# Side-chain edits in a minibinder against a PadR regulator

A helical tyrosine lay at the heart of the target site, flanked by prolines and a histidine, with an arginine-rich pair of strands nearby. The target was a transcription regulator PadR N-terminal domain-containing protein, and an 84-residue minibinder faced it with helices 1 and 4. All structures and binding outcomes were computed rather than measured.

Target sequence: MTDKDLYCGLIRLHILHHAAKESVFGLGLIEELRHHGYEMSPGTLYPMLHGLEKKGYLSSHSERTGRRGRRVYDITEAGRGALINARTKVRELFGELIEGH

Starting binder: SNAIKEKIEKAYDDLMEALEEFNHEEFEKQLQILVDLFSEVDPEIGAEFDKYKNILIDPDASGREFVDAFDEALNIIEDYLDSQ

A model of the two together, with the target as the first chain:
Amino acid sequence: MTDKDLYCGLIRLHILHHAAKESVFGLGLIEELRHHGYEMSPGTLYPMLHGLEKKGYLSSHSERTGRRGRRVYDITEAGRGALINARTKVRELFGELIEGH
Amino acid sequence: SNAIKEKIEKAYDDLMEALEEFNHEEFEKQLQILVDLFSEVDPEIGAEFDKYKNILIDPDASGREFVDAFDEALNIIEDYLDSQ
């Protein structure tokens, strides 16, 4: 991804959207976003997760599968509210950029 | 009240900033600060964190090795902060 600053808001919304459906973790998000054409590095993703956690939109906990521990993130109630508000703004922007309003 | 907790929180924030800015020197510095702080808490925790630091600063580590080590380092940091 060559335009990190332009897309970082969209990526944060992707993160919240997926976290609202199920718990997420760093490697899984990197793979998910790559599938959608976003080449994510850990250097880009982990600071975003940290910031979302500090804002109170995500919380995290450890999960162990065998000897491997992952940091798993869940959306909070505040994160759900932020996502709902953001969806309205996304709808309006879609109308202008894609529909020609 | 807990000075070590506050120092760990600051180093954690500074680590993430260094990572975001691709500042490799500062990233390694903050990892070492965290190793030293966790060693003060419990030498075994410090030694475990140091193991992950060495993977995280290894330029030959794969992206998967980096992410796996980073998640383990985050577990140490966040589990400590949550327990305080």
């Amino acid at each position: 991804m060559t335009d990190k600053d332009l897309y970082c808001g969209l990526i944060r919304l992707h993160i919240l959207h997926h976290a609202a459906k199920e718990s997420v973790f760093g490697l899984g998000l990197i793979e998910e976003l790559r599938h959608h054409g976003y080449e994510m590095s850990p250097g880009t993703l982990y600071p975003m997760l940290h910031g979302l956690e500090k804002k109170g939109y995500l919380s995290s906990h450890s999960e162990r599968t065998g000897r491997r521990g992952r940091r798993v993130y869940d959306i909070t109630e505040a994160g759900r509210g932020a996502l709902i508000n953001a969806r309205t703004k996304v709808r309006e922007l879609f109308g202008e950029l894609i529909e020609g309003h | 009240s807990n000075a070590i907790k506050e120092k760990i929180e600051k180093a954690y924030d500074d680590l993430m900033e260094a990572l975001e800015e691709f500042n490799h020197e500062e990233f390694e510095k903050q990892l070492q600060i965290l190793v030293d702080l966790f060693s003060e808490v419990d030498p075994e925790i410090g030694a475990e964190f140091d193991k992950y630091k060495n993977i995280l600063i290894d330029p030959d580590a794969s992206g998967r090795e980096f992410v796996d080590a980073f998640d383990e380092a985050l577990n140490i940091i966040e589990d400590y902060l949550d327990s305080q």

Each variant carried one edit and was compared with its parent, the best design up to that point.

## Threonine in place of Met16

Binder Met16, in helix 1, rested against target Tyr46 and His50. The threonine variant was a far weaker predicted binder than the parent. No reliable complex emerged; the short, branched side chain probably could not span the two rings.

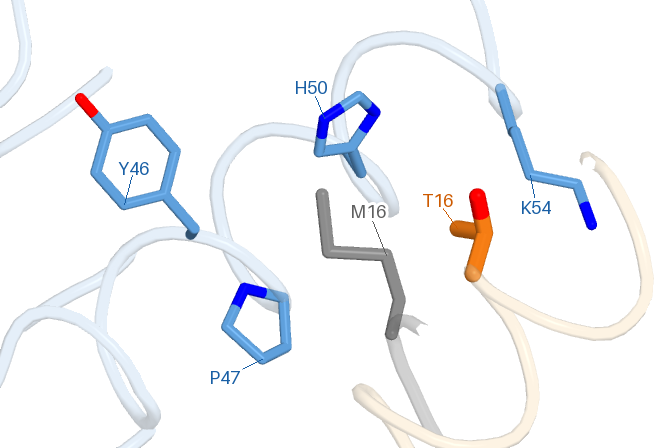
Threonine (orange) in place of Met16 (gray), with target Tyr46, Pro47, His50 and Lys54 (blue). The close-ups each come from a single predicted structure, whose polar contacts are dashed; some don't hold up in repeat predictions, and the text doesn't count them.

## Threonine in place of Leu19

One turn along, binder Leu19 covered target Gly43 and Pro47. Given threonine, the binder was expected to bind far worse. Its placement became uncertain, suggesting that this patch needed leucine's nonpolar bulk.

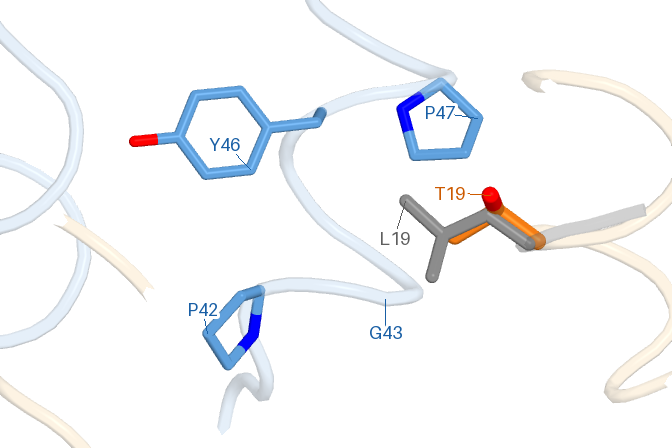
Threonine in place of Leu19, with target Gly43 and Pro47.

## Histidine in place of Glu78

Binder Glu78, in helix 4, touched target Arg71 and lay near target Glu53. Histidine appeared beneficial to predicted binding and was carried forward. It kept the Arg71 contact, while binder Asp71 gained a hydrogen bond to that arginine's backbone and binder Asp79 lost its salt bridge to it. Relief of repulsion from Glu53 was the likely benefit.

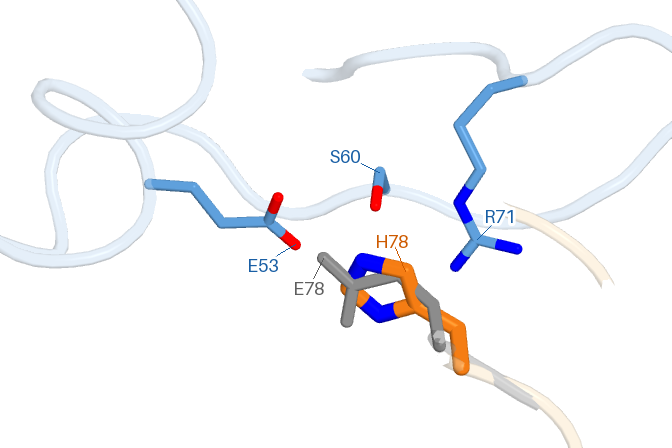
Histidine in place of Glu78, with target Glu53, Ser60 and Arg71.

## Methionine in place of Asp71

Binder Asp71, in helix 4, hydrogen-bonded to target Tyr46 and the Arg71 backbone, and lay against target Arg70 and Arg71. With methionine, the modelled binder greatly underperformed the parent. It had no dependable binding position, plausibly because methionine could not replace the carboxylate's hydrogen bonds.

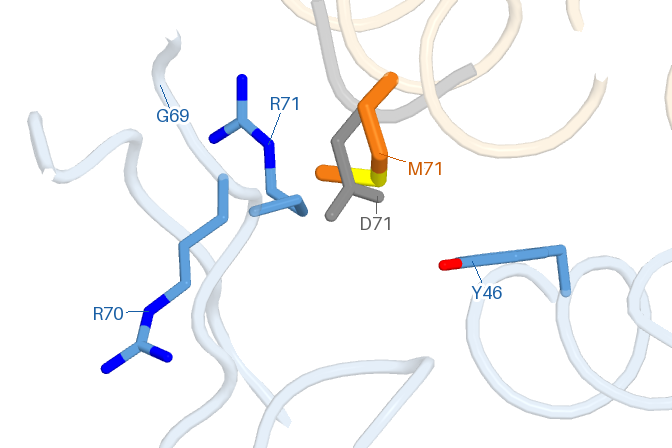
Methionine in place of Asp71, with target Tyr46, Arg70 and Arg71.

## Asparagine in place of Phe70

Binder Phe70, in helix 4, leaned on target Tyr46. Asparagine was predicted to leave the binder holding the target less tightly. It still touched Tyr46, but a small polar amide presumably covered the ring less well.

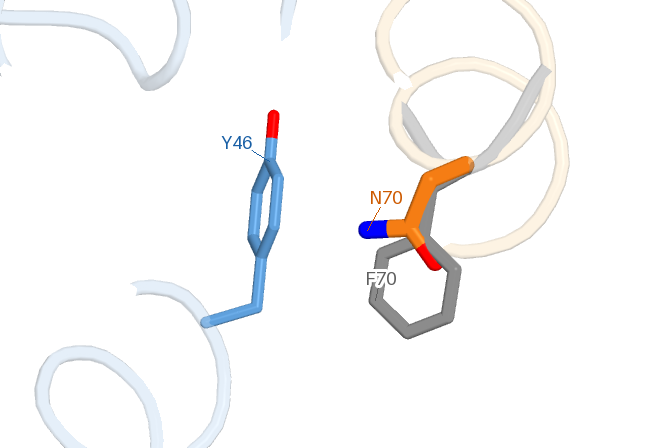
Asparagine in place of Phe70, with target Tyr46.

## Arginine in place of Asn75

Binder Asn75, in helix 4, touched target Ser62 and hydrogen-bonded to target Arg71. The arginine variant was a weaker predicted binder than the parent. It retained the Ser62 contact but lost the bond and approached target Arg64. That loss and charge repulsion probably outweighed a new hydrogen bond from binder His78 to Arg71.

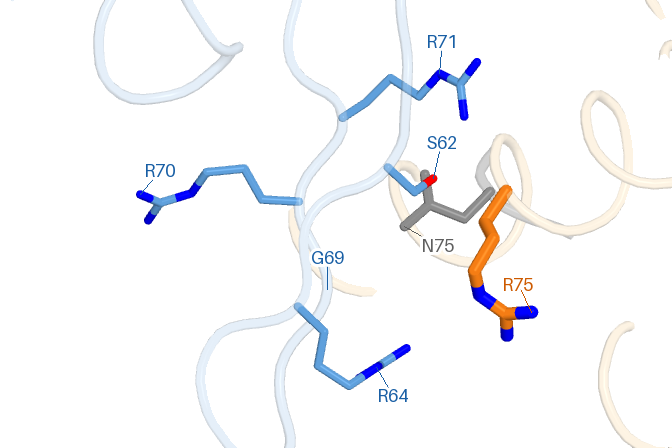
Arginine in place of Asn75, with target Ser62, Arg64 and Arg71.

## Tyrosine in place of Arg64

The binder's own Arg64, in helix 4, sat near the like charge of target Arg68. Given tyrosine, the binder was expected to bind about as well as the parent, which was retained. The ring reached target Leu27, but neither this contact nor removing the charge seemed to matter much.

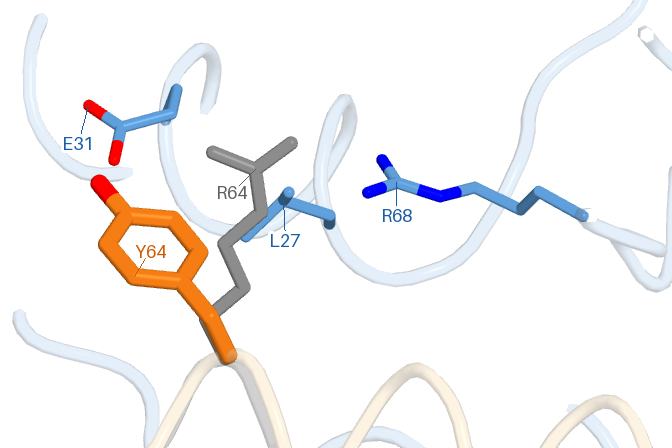
Tyrosine in place of binder Arg64, with target Leu27, Glu31 and Arg68.

## Tyrosine in place of Glu72

Binder Glu72, in helix 4, formed a salt bridge with target Arg64 and a hydrogen bond to the backbone of target Gly69. Tyrosine appeared detrimental to computed binding. It gave up both to lie against target Arg68. Binder Glu48 and Asn75 picked up target Arg67, while binder Asp71, Leu74 and Asn75 lost packing along the strands. The rearrangement apparently did not repay the loss of the glutamate.

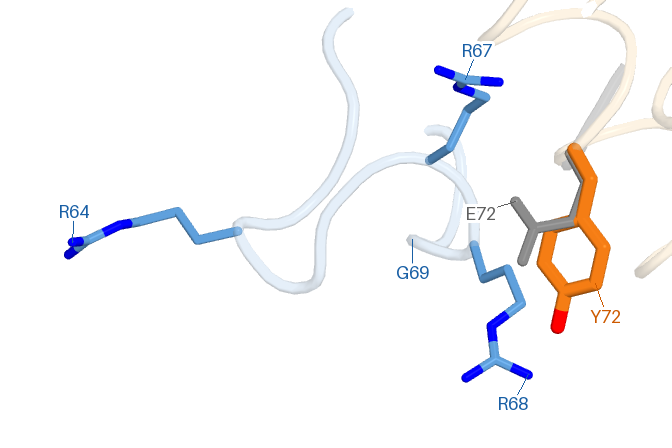
Tyrosine in place of Glu72, with target Arg64, Arg67, Arg68 and Gly69.

## Aspartate in place of Met16

Binder Met16 lay across target Tyr46 and His50. With aspartate there, the binder fell far short of the parent in predicted binding. Aspartate touched target Pro47 and hydrogen-bonded to His50, but it left Tyr46, and binder Asp13 lost its own bond to His50. As with threonine, a short polar group seemed a poor substitute for a long nonpolar one.

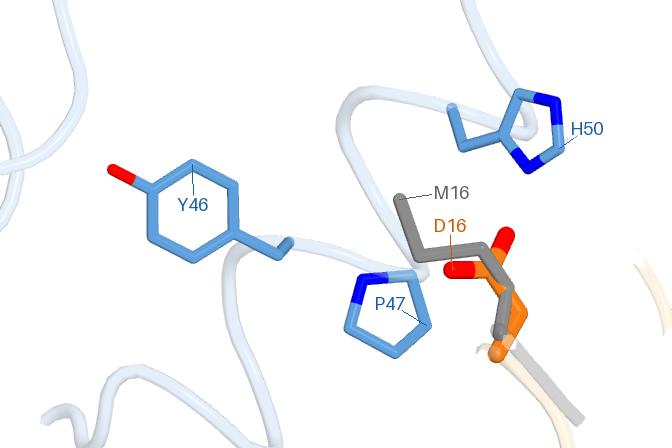
Aspartate in place of Met16, with target Tyr46, Pro47 and His50.

## Phenylalanine in place of Asn75

Binder Asn75 met target Ser62 and bonded to target Arg71. Phenylalanine was predicted to leave the binder far less tightly bound. The ring touched target Ser62, Arg64 and Gly69, and binder His78 gained a hydrogen bond to Arg71. However, binder positions 71 and 75 lost theirs to that arginine, and binder Val67 left target Tyr46. The added bulk may have disturbed the neighbouring contacts.

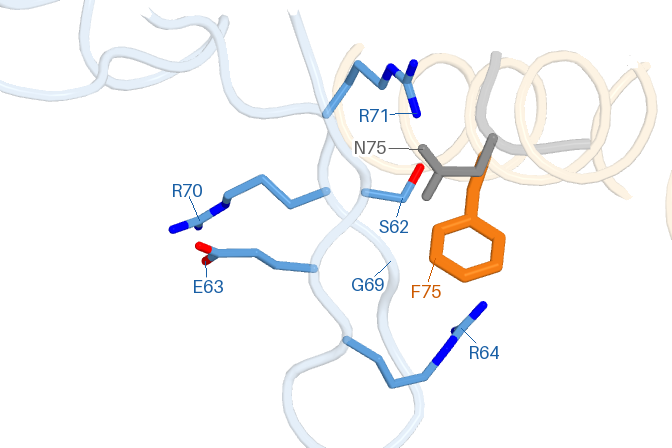
Phenylalanine in place of Asn75, with target Ser62, Arg64, Gly69 and Arg71.

## Lysine in place of Phe70

Binder Phe70 contacted target Tyr46. Set against the parent, the lysine variant was a far weaker computed binder. It could not be placed with confidence, perhaps because burying a charge beside the tyrosine was too costly.

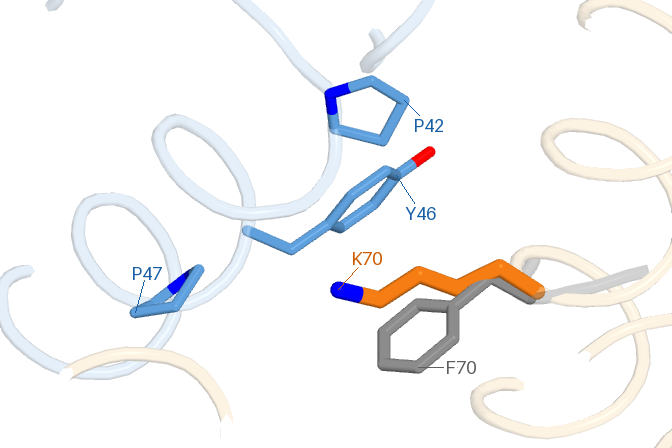
Lysine in place of Phe70, overlaid on the parent's pose, with target Pro42, Tyr46 and Pro47.

## Phenylalanine in place of Glu72

Binder Glu72 paired with target Arg64 and bonded to the Gly69 backbone. Given phenylalanine, the binder was expected to bind far worse. The ring touched target Arg68 and Gly69 but made neither polar interaction, again suggesting a need for the carboxylate.

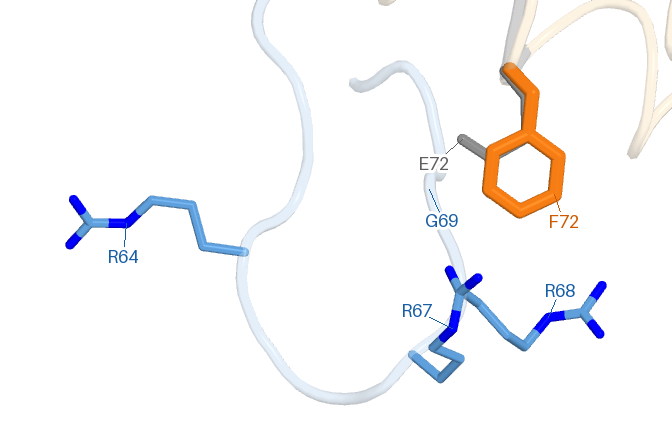
Phenylalanine in place of Glu72, with target Arg64, Arg68 and Gly69.

## Methionine in place of Phe70

Target Tyr46 was the partner of binder Phe70. Methionine appeared favorable for predicted binding and joined His78 in the parent. It also rested on Tyr46, so the contacts alone did not explain the gain. Being hydrophobic, unlike asparagine or lysine, yet more flexible than phenylalanine, it may have fitted the ring more closely.

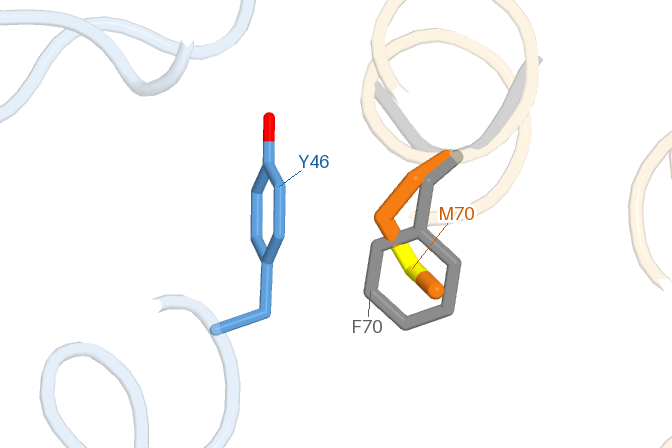
Methionine in place of Phe70, with target Tyr46.

## Glutamate in place of Gly63

Binder Gly63, in helix 4, only grazed target Pro42. The binder with glutamate was predicted to outbind the parent, and the edit was kept. The new side chain lay against Pro42 and formed a salt bridge with target Arg34, while binder Asp68 gained packing against target Arg68. Extending the interface to an opposite charge probably explained the improvement.

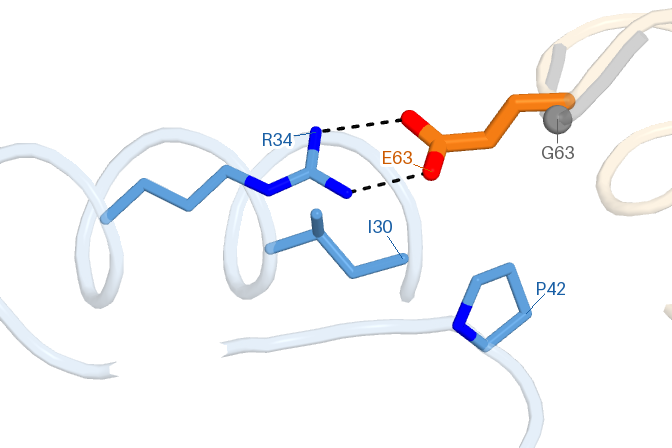
Glutamate in place of Gly63, with target Ile30, Arg34 and Pro42.

## Arginine in place of Tyr12

Binder Tyr12, in helix 1, sat against target His50. Arginine left modelled binding about as tight and was not adopted. It also touched His50, suggesting that this contact did not require a ring. Binder His78 gained a hydrogen bond to target Arg71, while binder Asp68 lost its packing against target Arg68.

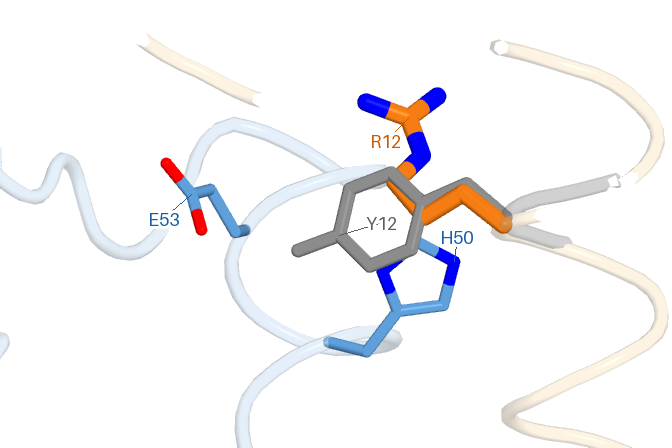
Arginine in place of Tyr12, with target His50 and Glu53.

## Alanine in place of Arg64

In this parent, binder Arg64 lay near target Arg70. The alanine variant was a roughly equivalent predicted binder, and the parent stayed. Alanine made no consistent target contact. Together with the tyrosine result, this suggested a peripheral position.

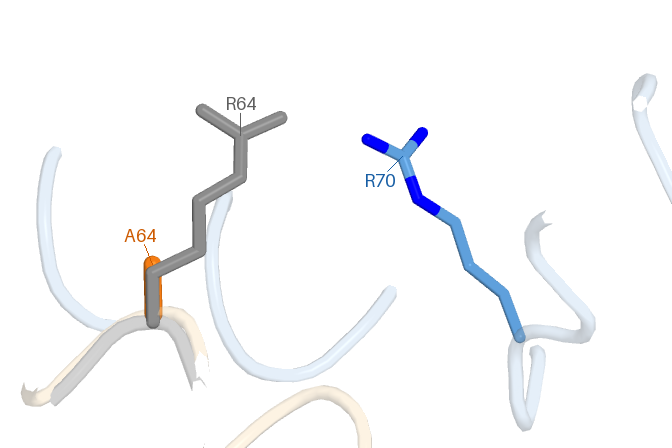
Alanine in place of binder Arg64, with target Arg70.

## Asparagine in place of His78

Binder His78 rested against target Arg71. Given asparagine, the binder was expected to bind much the same, so histidine remained. Asparagine kept the contact and binder Asp79 regained its salt bridge to Arg71, while binder Asp68 lost packing against target Arg68. The tie supported the inference that removing the negative charge at position 78 mattered more than adding a ring.

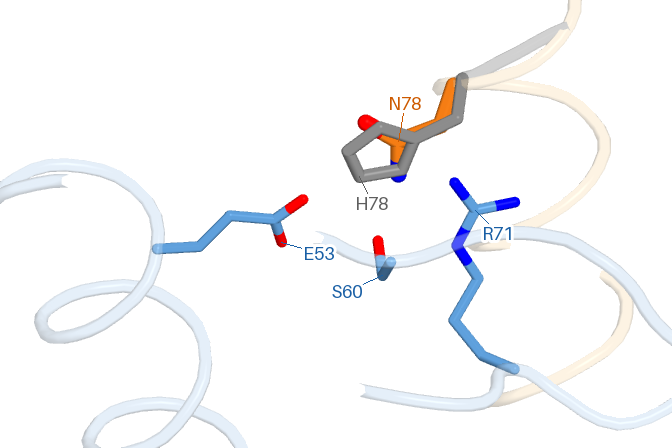
Asparagine in place of His78, with target Glu53, Ser60 and Arg71.

## The resulting design

The best design combined glutamate in place of Gly63, methionine in place of Phe70 and histidine in place of Glu78, all in helix 4. Its predicted binding was far better than that of the starting binder, and its interface was modelled with confidence.

Final binder: SNAIKEKIEKAYDDLMEALEEFNHEEFEKQLQILVDLFSEVDPEIGAEFDKYKNILIDPDASEREFVDAMDEALNIIHDYLDSQ

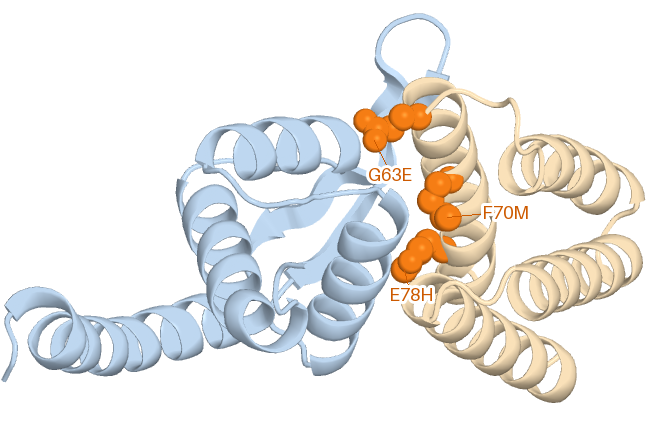
The final complex, with the target pale blue, the binder pale orange and side chains that differ from the start as orange spheres.

## What the target wants from a binder

Around target Tyr46 and its helix, the predictions favored hydrophobic side chains: binder Met16, Leu19 and Met70. Every polar or charged replacement tried there did worse. Binder Phe66, Val67 and Leu74 completed this surface but were not varied.

Toward the target's arginines, the predictions favored acidic or small polar groups. Binder Glu63 paired with target Arg34 and binder Glu72 with target Arg64, while binder Asp71 and Asn75 hydrogen-bonded to target Tyr46 and Arg71, respectively. The exception to the preference for acids was binder position 78, near target Glu53, which suited histidine or asparagine. Binder positions 12 and 64 tolerated the edits tried.

The models argued against polar groups at binder positions 16, 19 and 70, methionine at 71, aromatic rings at 72, bulky or positive side chains at 75, and a negative charge at 78.